Fitting a minibinder to a polyhydroxyalkanoic acid system protein

An oily patch edged with positive charge sets a binder an awkward task: it has to cover the nonpolar surface without stranding polar groups away from water. This site, on a polyhydroxyalkanoic acid system protein from Hymenobacteraceae, posed that problem, with phenylalanines, leucines and methionines lying beside lysines and an arginine. All structures and outcomes here came from a prediction model, and none was measured in an assay.

The target sequence: MAKTLQYEGIKPEAFDQMKSKLKSFGLDLRENSGGFSEKGVSGKYNYSPENESLVLDELSVGFPASMMLSLDSLQQRMTEIVVQYGGRPKQ

The starting binder, 66 residues in three helices: ESEYDEARRLFRRAVRRGRFSEGTMRRIAELLARYYSGFAPDPREAYNRALRYLERLDRRLRAAQQ

Co-folded model of the target and the binder:
Amino acid sequence: MAKTLQYEGIKPEAFDQMKSKLKSFGLDLRENSGGFSEKGVSGKYNYSPENESLVLDELSVGFPASMMLSLDSLQQRMTEIVVQYGGRPKQ
Amino acid sequence: ESEYDEARRLFRRAVRRGRFSEGTMRRIAELLARYYSGFAPDPREAYNRALRYLERLDRRLRAAQQ
């Protein structure tokens, strides 16, 4: 099941660093908003530098990625990365 | 050739043959665990999850040949 994650407190410089980190994992977030779909891991994102907010929507883990990880583990990892770069989950 | 492409090739060949050898299962799980390492909070758990998936698939494929 796809889920939406909302984060705040992500400064533009931190988002740039996050994009580089995510690219090393194979997720290419080249712009402030868009979609990604790479070998079973997919989603949409929208970063607002004005609001310092990031929305991850339609996250999905399909075959073959689903052999290795669950949607819950992907969500946990994304949150860990956001926190690593100074952001926090919205309530 | 990437770890993903090699794993995919091994997987497709085993499915066509209707079974996975133990060595093929381990190799696929190793390749995929490396490829997805940034997404998995626990790489050892990810490897074992892949092995269990392949073992179940192997059993289903073998049963389909009966």

A script chose the substitutions, making each mutant from the running best, which at first was the starting binder.

The first mutant changed alanine 29 to lysine and leucine 32 to tyrosine. By the model's reckoning, it was a weaker binder than the running best. In the binder's second helix, Ala29 had grazed the target's Met68, while Leu32 lay against Met67 and Met68. The mutant could not be placed reliably, so neither substitution could be singled out.

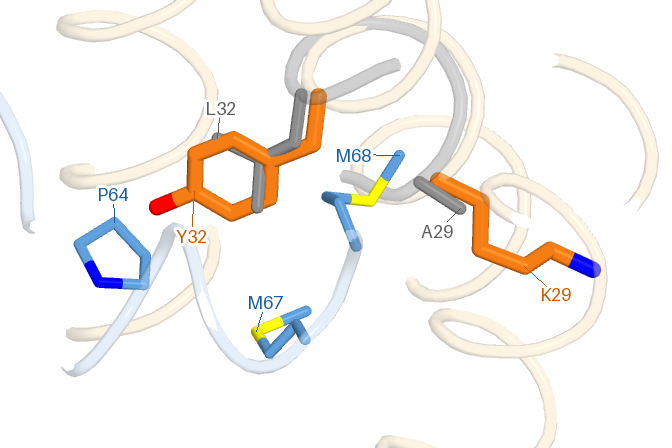
Alanine 29 to lysine and leucine 32 to tyrosine near the target's Pro64, Met67 and Met68, with old side chains gray, new ones orange and target residues blue. Throughout, dashed lines are the polar contacts of just the one model drawn; the text counts only contacts that most of the models share.

Next came leucine 32 to proline with arginine 49 to asparagine. This mutant was predicted to bind more weakly than the running best. Arg49, in the third helix, had rested on the target's Met67, Met68 and Leu69. No dependable complex emerged, possibly because proline disrupts helices or because asparagine has less reach.

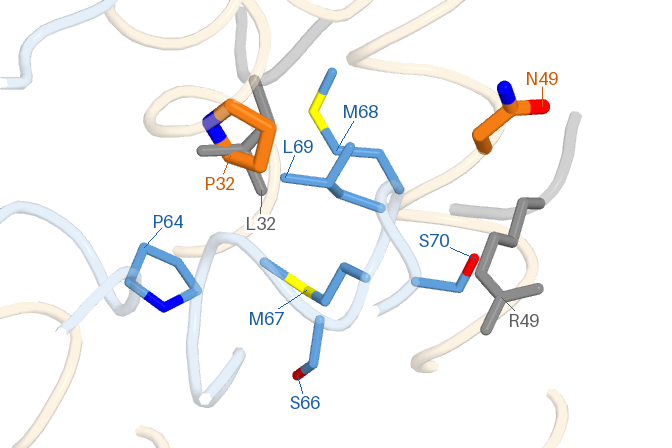
Leucine 32 to proline and arginine 49 to asparagine near the target's Pro64, Met67, Met68 and Leu69.

The mutant pairing leucine 32 to tyrosine with glycine 38 to leucine looked like a far better binder in the prediction. Gly38, in the second helix, had offered only a backbone hydrogen bond to the target's Arg77. Leu38 kept it and settled against Lys21, Leu22, Phe25 and Ile81, while Tyr32 added Pro64 to its methionine contacts. The binder's Tyr35 and Tyr36 also gained the target's Phe25. Both substitutions were carried forward.

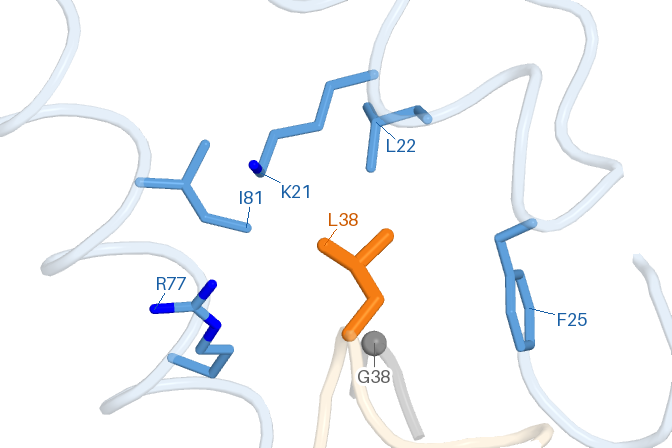
Glycine 38 to leucine beside the target's Lys21, Leu22, Phe25, Arg77 and Ile81.

Changing leucine 38 to glycine gave, by the model's estimate, a far weaker binder than the running best. The bond to Arg77 survived, but the side-chain packing vanished, along with the neighboring tyrosines' contacts with Phe25. Since Tyr32 remained, this isolated the value of Leu38, which probably both covered nonpolar surface and seated its helix.

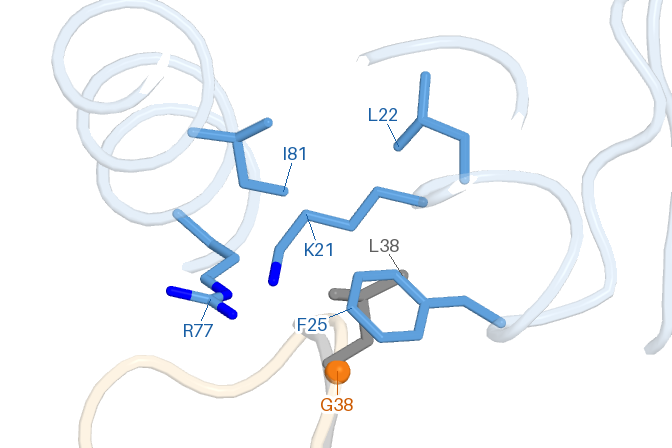
Leucine 38 to glycine beside the target's Lys21, Leu22, Phe25, Arg77 and Ile81.

With tyrosine 36 to isoleucine, predicted binding was far weaker. From the second helix, Tyr36 had spanned the target's Phe25, Pro64, Ala65, Met68 and Leu69 and hydrogen bonded to the backbone of Lys39. Isoleucine kept only Ala65 and Met68, apparently lacking the ring's reach as well as its hydroxyl.

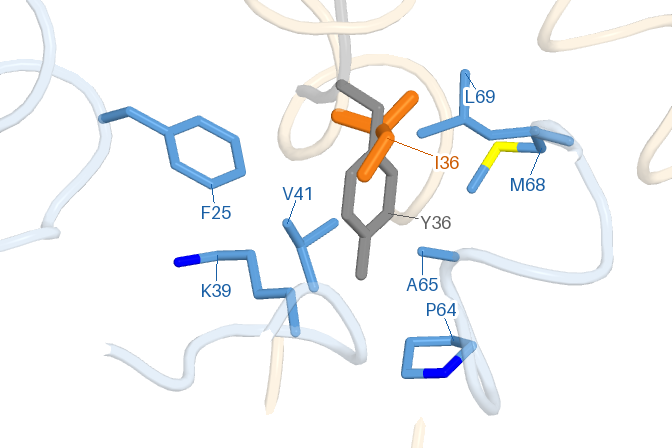
Tyrosine 36 to isoleucine among the target's Phe25, Lys39, Pro64, Ala65, Met68 and Leu69.

The alanine 46 to glutamate mutant looked far worse than the running best in the model. Ala46, in the third helix, had sat against the target's Met68. With glutamate there was no trustworthy arrangement to inspect, but a larger, charged group plausibly fitted poorly against methionine.

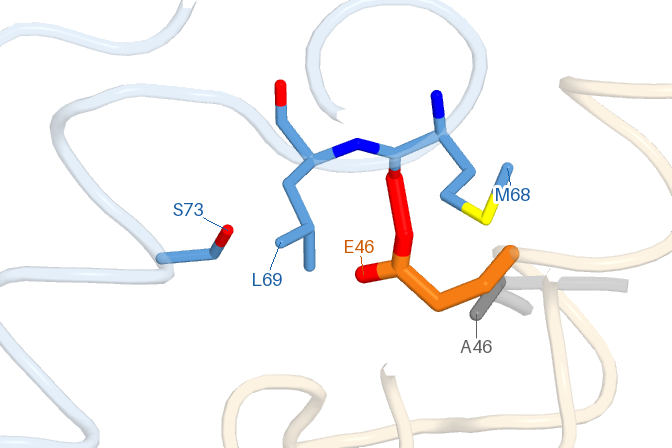
Alanine 46 to glutamate near the target's Met68, Leu69 and Ser73.

Tyrosine 32 to tryptophan with tyrosine 36 to valine made, as the model judged it, a far weaker binder. Both tyrosines had covered the target's Pro64 and Met68, and the mutant's position was uncertain. Valine likely shared isoleucine's shortcomings, though tryptophan's bulk may also have mattered.

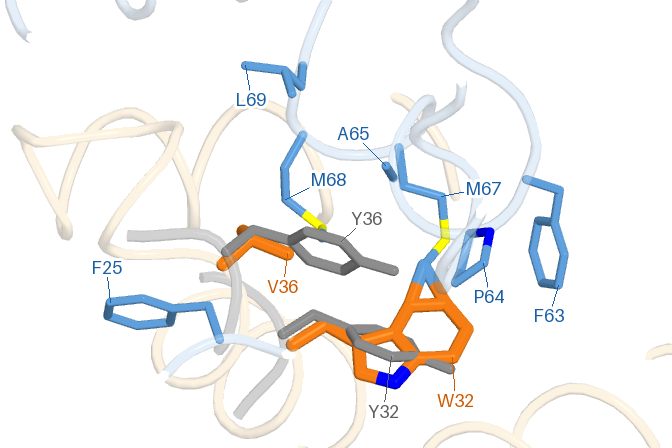
Tyrosine 32 to tryptophan and tyrosine 36 to valine near the target's Phe25, Pro64, Met67 and Met68.

The mutant combining leucine 38 to lysine and alanine 46 to glutamate was expected to bind far more weakly. It could not be placed reliably either. Lysine would bring positive charge near the target's Lys21 and Arg77, but Glu46 alone had already been very costly, so lysine's share was unknown.

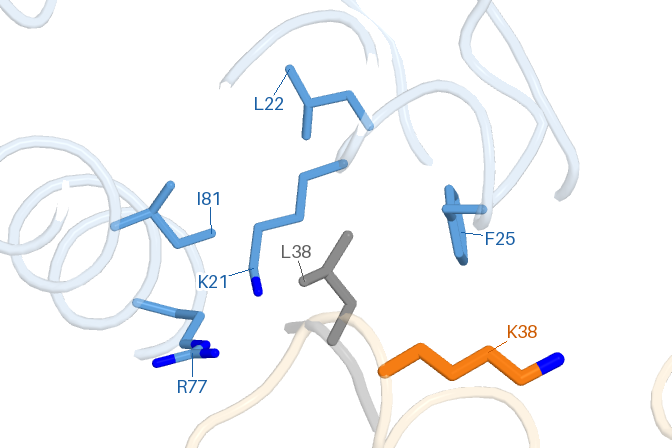
Leucine 38 to lysine near the target's Lys21, Leu22, Phe25, Arg77 and Ile81, with the mutant laid onto the earlier design's pose.

Phenylalanine 11 to tyrosine with arginine 49 to serine looked like a better binder in the model. In the first helix, Tyr11 lay on the target's Phe63 as phenylalanine had. Ser49 traded arginine's packing on Met68 for a hydrogen bond to the backbone of Met67, and the binder's loop residue Pro41 gained Arg77. The new bond may have helped, though the substitutions were never separated. Both were kept.

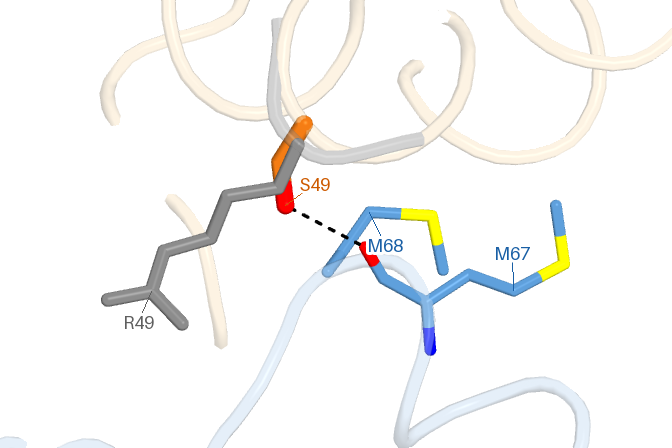
Arginine 49 to serine beside the target's Met67 and Met68.

Tyrosine 36 to valine with leucine 54 to proline was, by the model's reckoning, a far weaker binder. Leu54 had touched the target's Met67 from the third helix. No convincing complex formed in the model, and either losing Tyr36's contacts or putting proline in a helix could have been responsible.

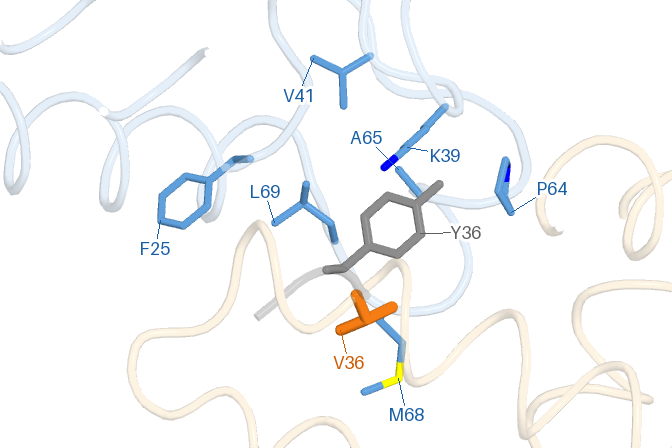
Tyrosine 36 to valine near the target's Phe25, Lys39, Pro64, Ala65 and Met68.

With tyrosine 36 to tryptophan alone, computed binding was far weaker. The well-defined fit against the target's Phe25, Pro64, Ala65 and Met68 gave way to an uncertain placement. An aromatic ring was apparently not enough, and tyrosine's shape or bond to Lys39 seemed to matter.

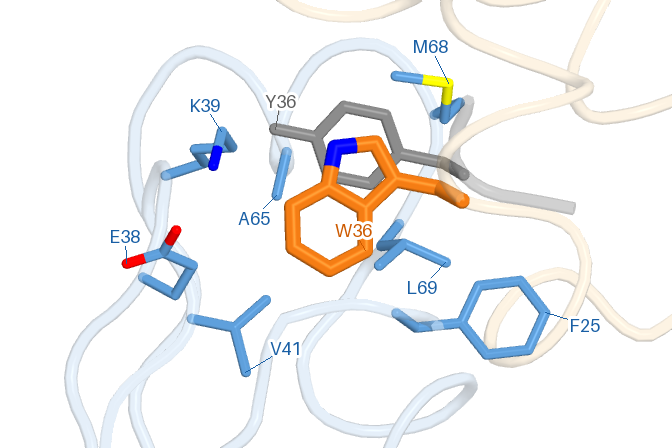
Tyrosine 36 to tryptophan near the target's Phe25, Lys39, Ala65 and Met68.

The phenylalanine 39 to leucine mutant looked better than the running best in the prediction. This second-helix position kept the target's Phe25, Leu69 and Leu74, gave up Leu22 and Leu27, and picked up Val41. A smaller, branched side chain may have fitted the nonpolar hollow more comfortably. Leu39 was carried forward.

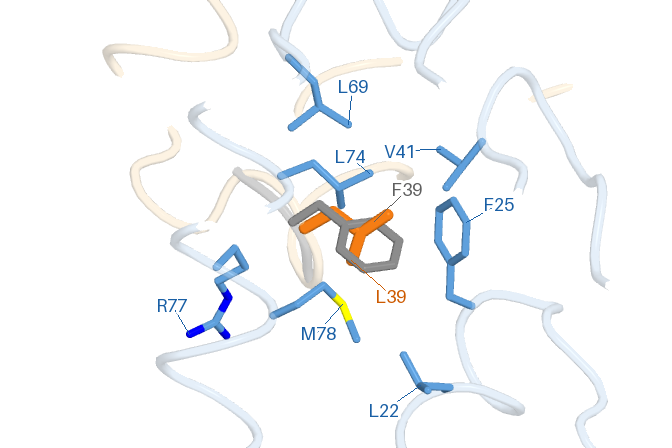
Phenylalanine 39 to leucine among the target's Leu22, Phe25, Val41, Leu69 and Leu74.

Arginine 8 to methionine with tyrosine 32 to phenylalanine gave a stronger binder by the model's estimate. Arg8, in the first helix, had made no lasting contact, whereas Met8 lay on the target's Phe63 and Pro64. Phe32 kept Pro64, Met67 and Met68, and the binder's Ala40 gained Leu69. Both substitutions put nonpolar groups on nonpolar surface, so either may have helped, and both stayed.

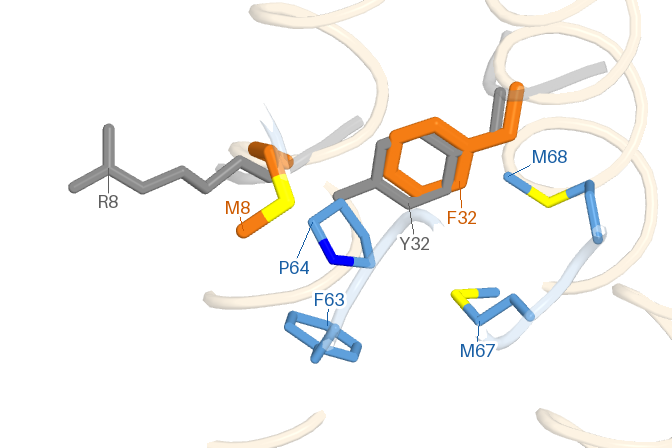
Arginine 8 to methionine and tyrosine 32 to phenylalanine beside the target's Phe63, Pro64, Met67 and Met68.

Tyrosine 36 to tryptophan with leucine 38 to arginine was predicted to bind far more weakly. Trp36 rested on the target's Lys39, Pro64, Ala65 and Met68 but lost Phe25 and the hydrogen bond to Lys39. Arg38 kept the backbone bond to Arg77 while exchanging Lys21 and Leu22 for Phe25. The binder's Tyr35 lost Phe25, and its Leu39 lost Val41. Tryptophan had been costly alone, so any charge repulsion from arginine remained conjecture.

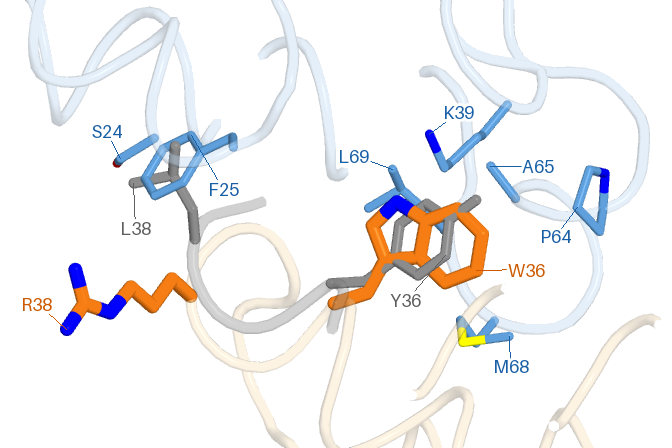
Tyrosine 36 to tryptophan and leucine 38 to arginine near the target's Phe25, Lys39, Pro64, Ala65 and Met68.

The mutant with tyrosine 36 to glycine and alanine 46 to tyrosine looked far worse in the model. Both original residues had touched the target's Met68, and the mutant had no reliable placement. Removing one ring probably left a gap, while adding the other may have crowded the methionine.

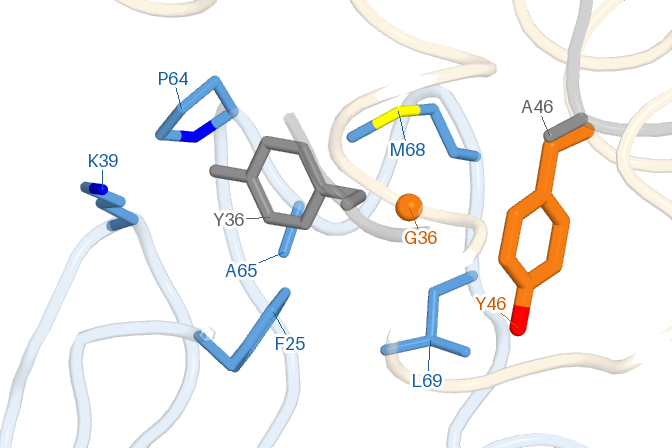
Tyrosine 36 to glycine and alanine 46 to tyrosine near the target's Phe25, Lys39, Met68 and Leu69.

Tyrosine 35 to alanine was, by the model's reckoning, a stronger binder than the running best. In the second helix, Tyr35 had leaned on the target's Phe25 and Lys39 and hydrogen bonded to Phe25's backbone, whereas Ala35 only brushed Phe25. The binder's Tyr36 gained packing on Lys39, and Ala40 lost Leu69. The contacts did not readily explain the gain, though alanine does favor helices. Ala35 was kept.

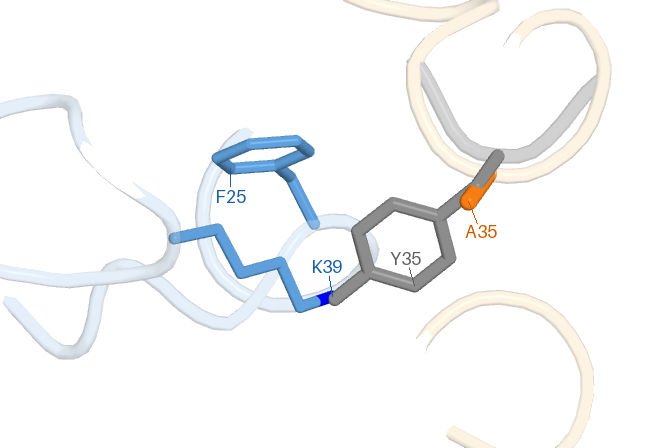
Tyrosine 35 to alanine beside the target's Phe25 and Lys39.

That mutant was the best overall, with a confidently modelled interface and far better predicted binding than the start. It carried Met8, Tyr11, Phe32, Ala35, Leu38, Leu39 and Ser49.

Its sequence: ESEYDEAMRLYRRAVRRGRFSEGTMRRIAELFARAYSLLAPDPREAYNSALRYLERLDRRLRAAQQ

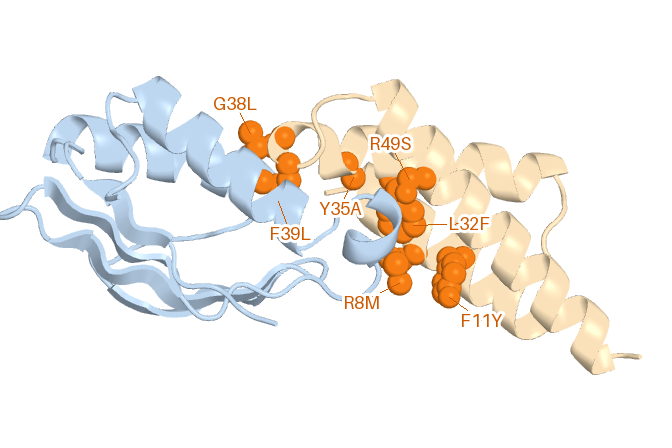
The final complex, with the target pale blue, the binder pale orange and side chains that differ from the start as orange spheres.

The predictions favored a mostly nonpolar face pinned by hydrogen bonds involving backbone atoms. The clearest preferences lay in the binder's second helix: tyrosine at 36, bridging the target's Phe25 and Met68 and bonding to Lys39; leucine at 38, against Lys21 and Leu22; and leucine at 39, against Phe25, Val41, Leu69 and Leu74. Alanine served better than tyrosine at 35.

Around the target's Phe63, Pro64, Met67 and Met68, the favored design used methionine at binder position 8, aromatic rings at 11 and 32, alanine at 46 and serine at 49, although only position 46 was tested alone. The unchanged Tyr4, Pro41, Ala50, Tyr53 and Leu54 completed the interface. The predictions argued against every replacement tried for Tyr36, against glycine at 38 and against glutamate at 46. Helical prolines, positive charge at 38 and a ring at 46 also looked worth avoiding, though each appeared only alongside another substitution.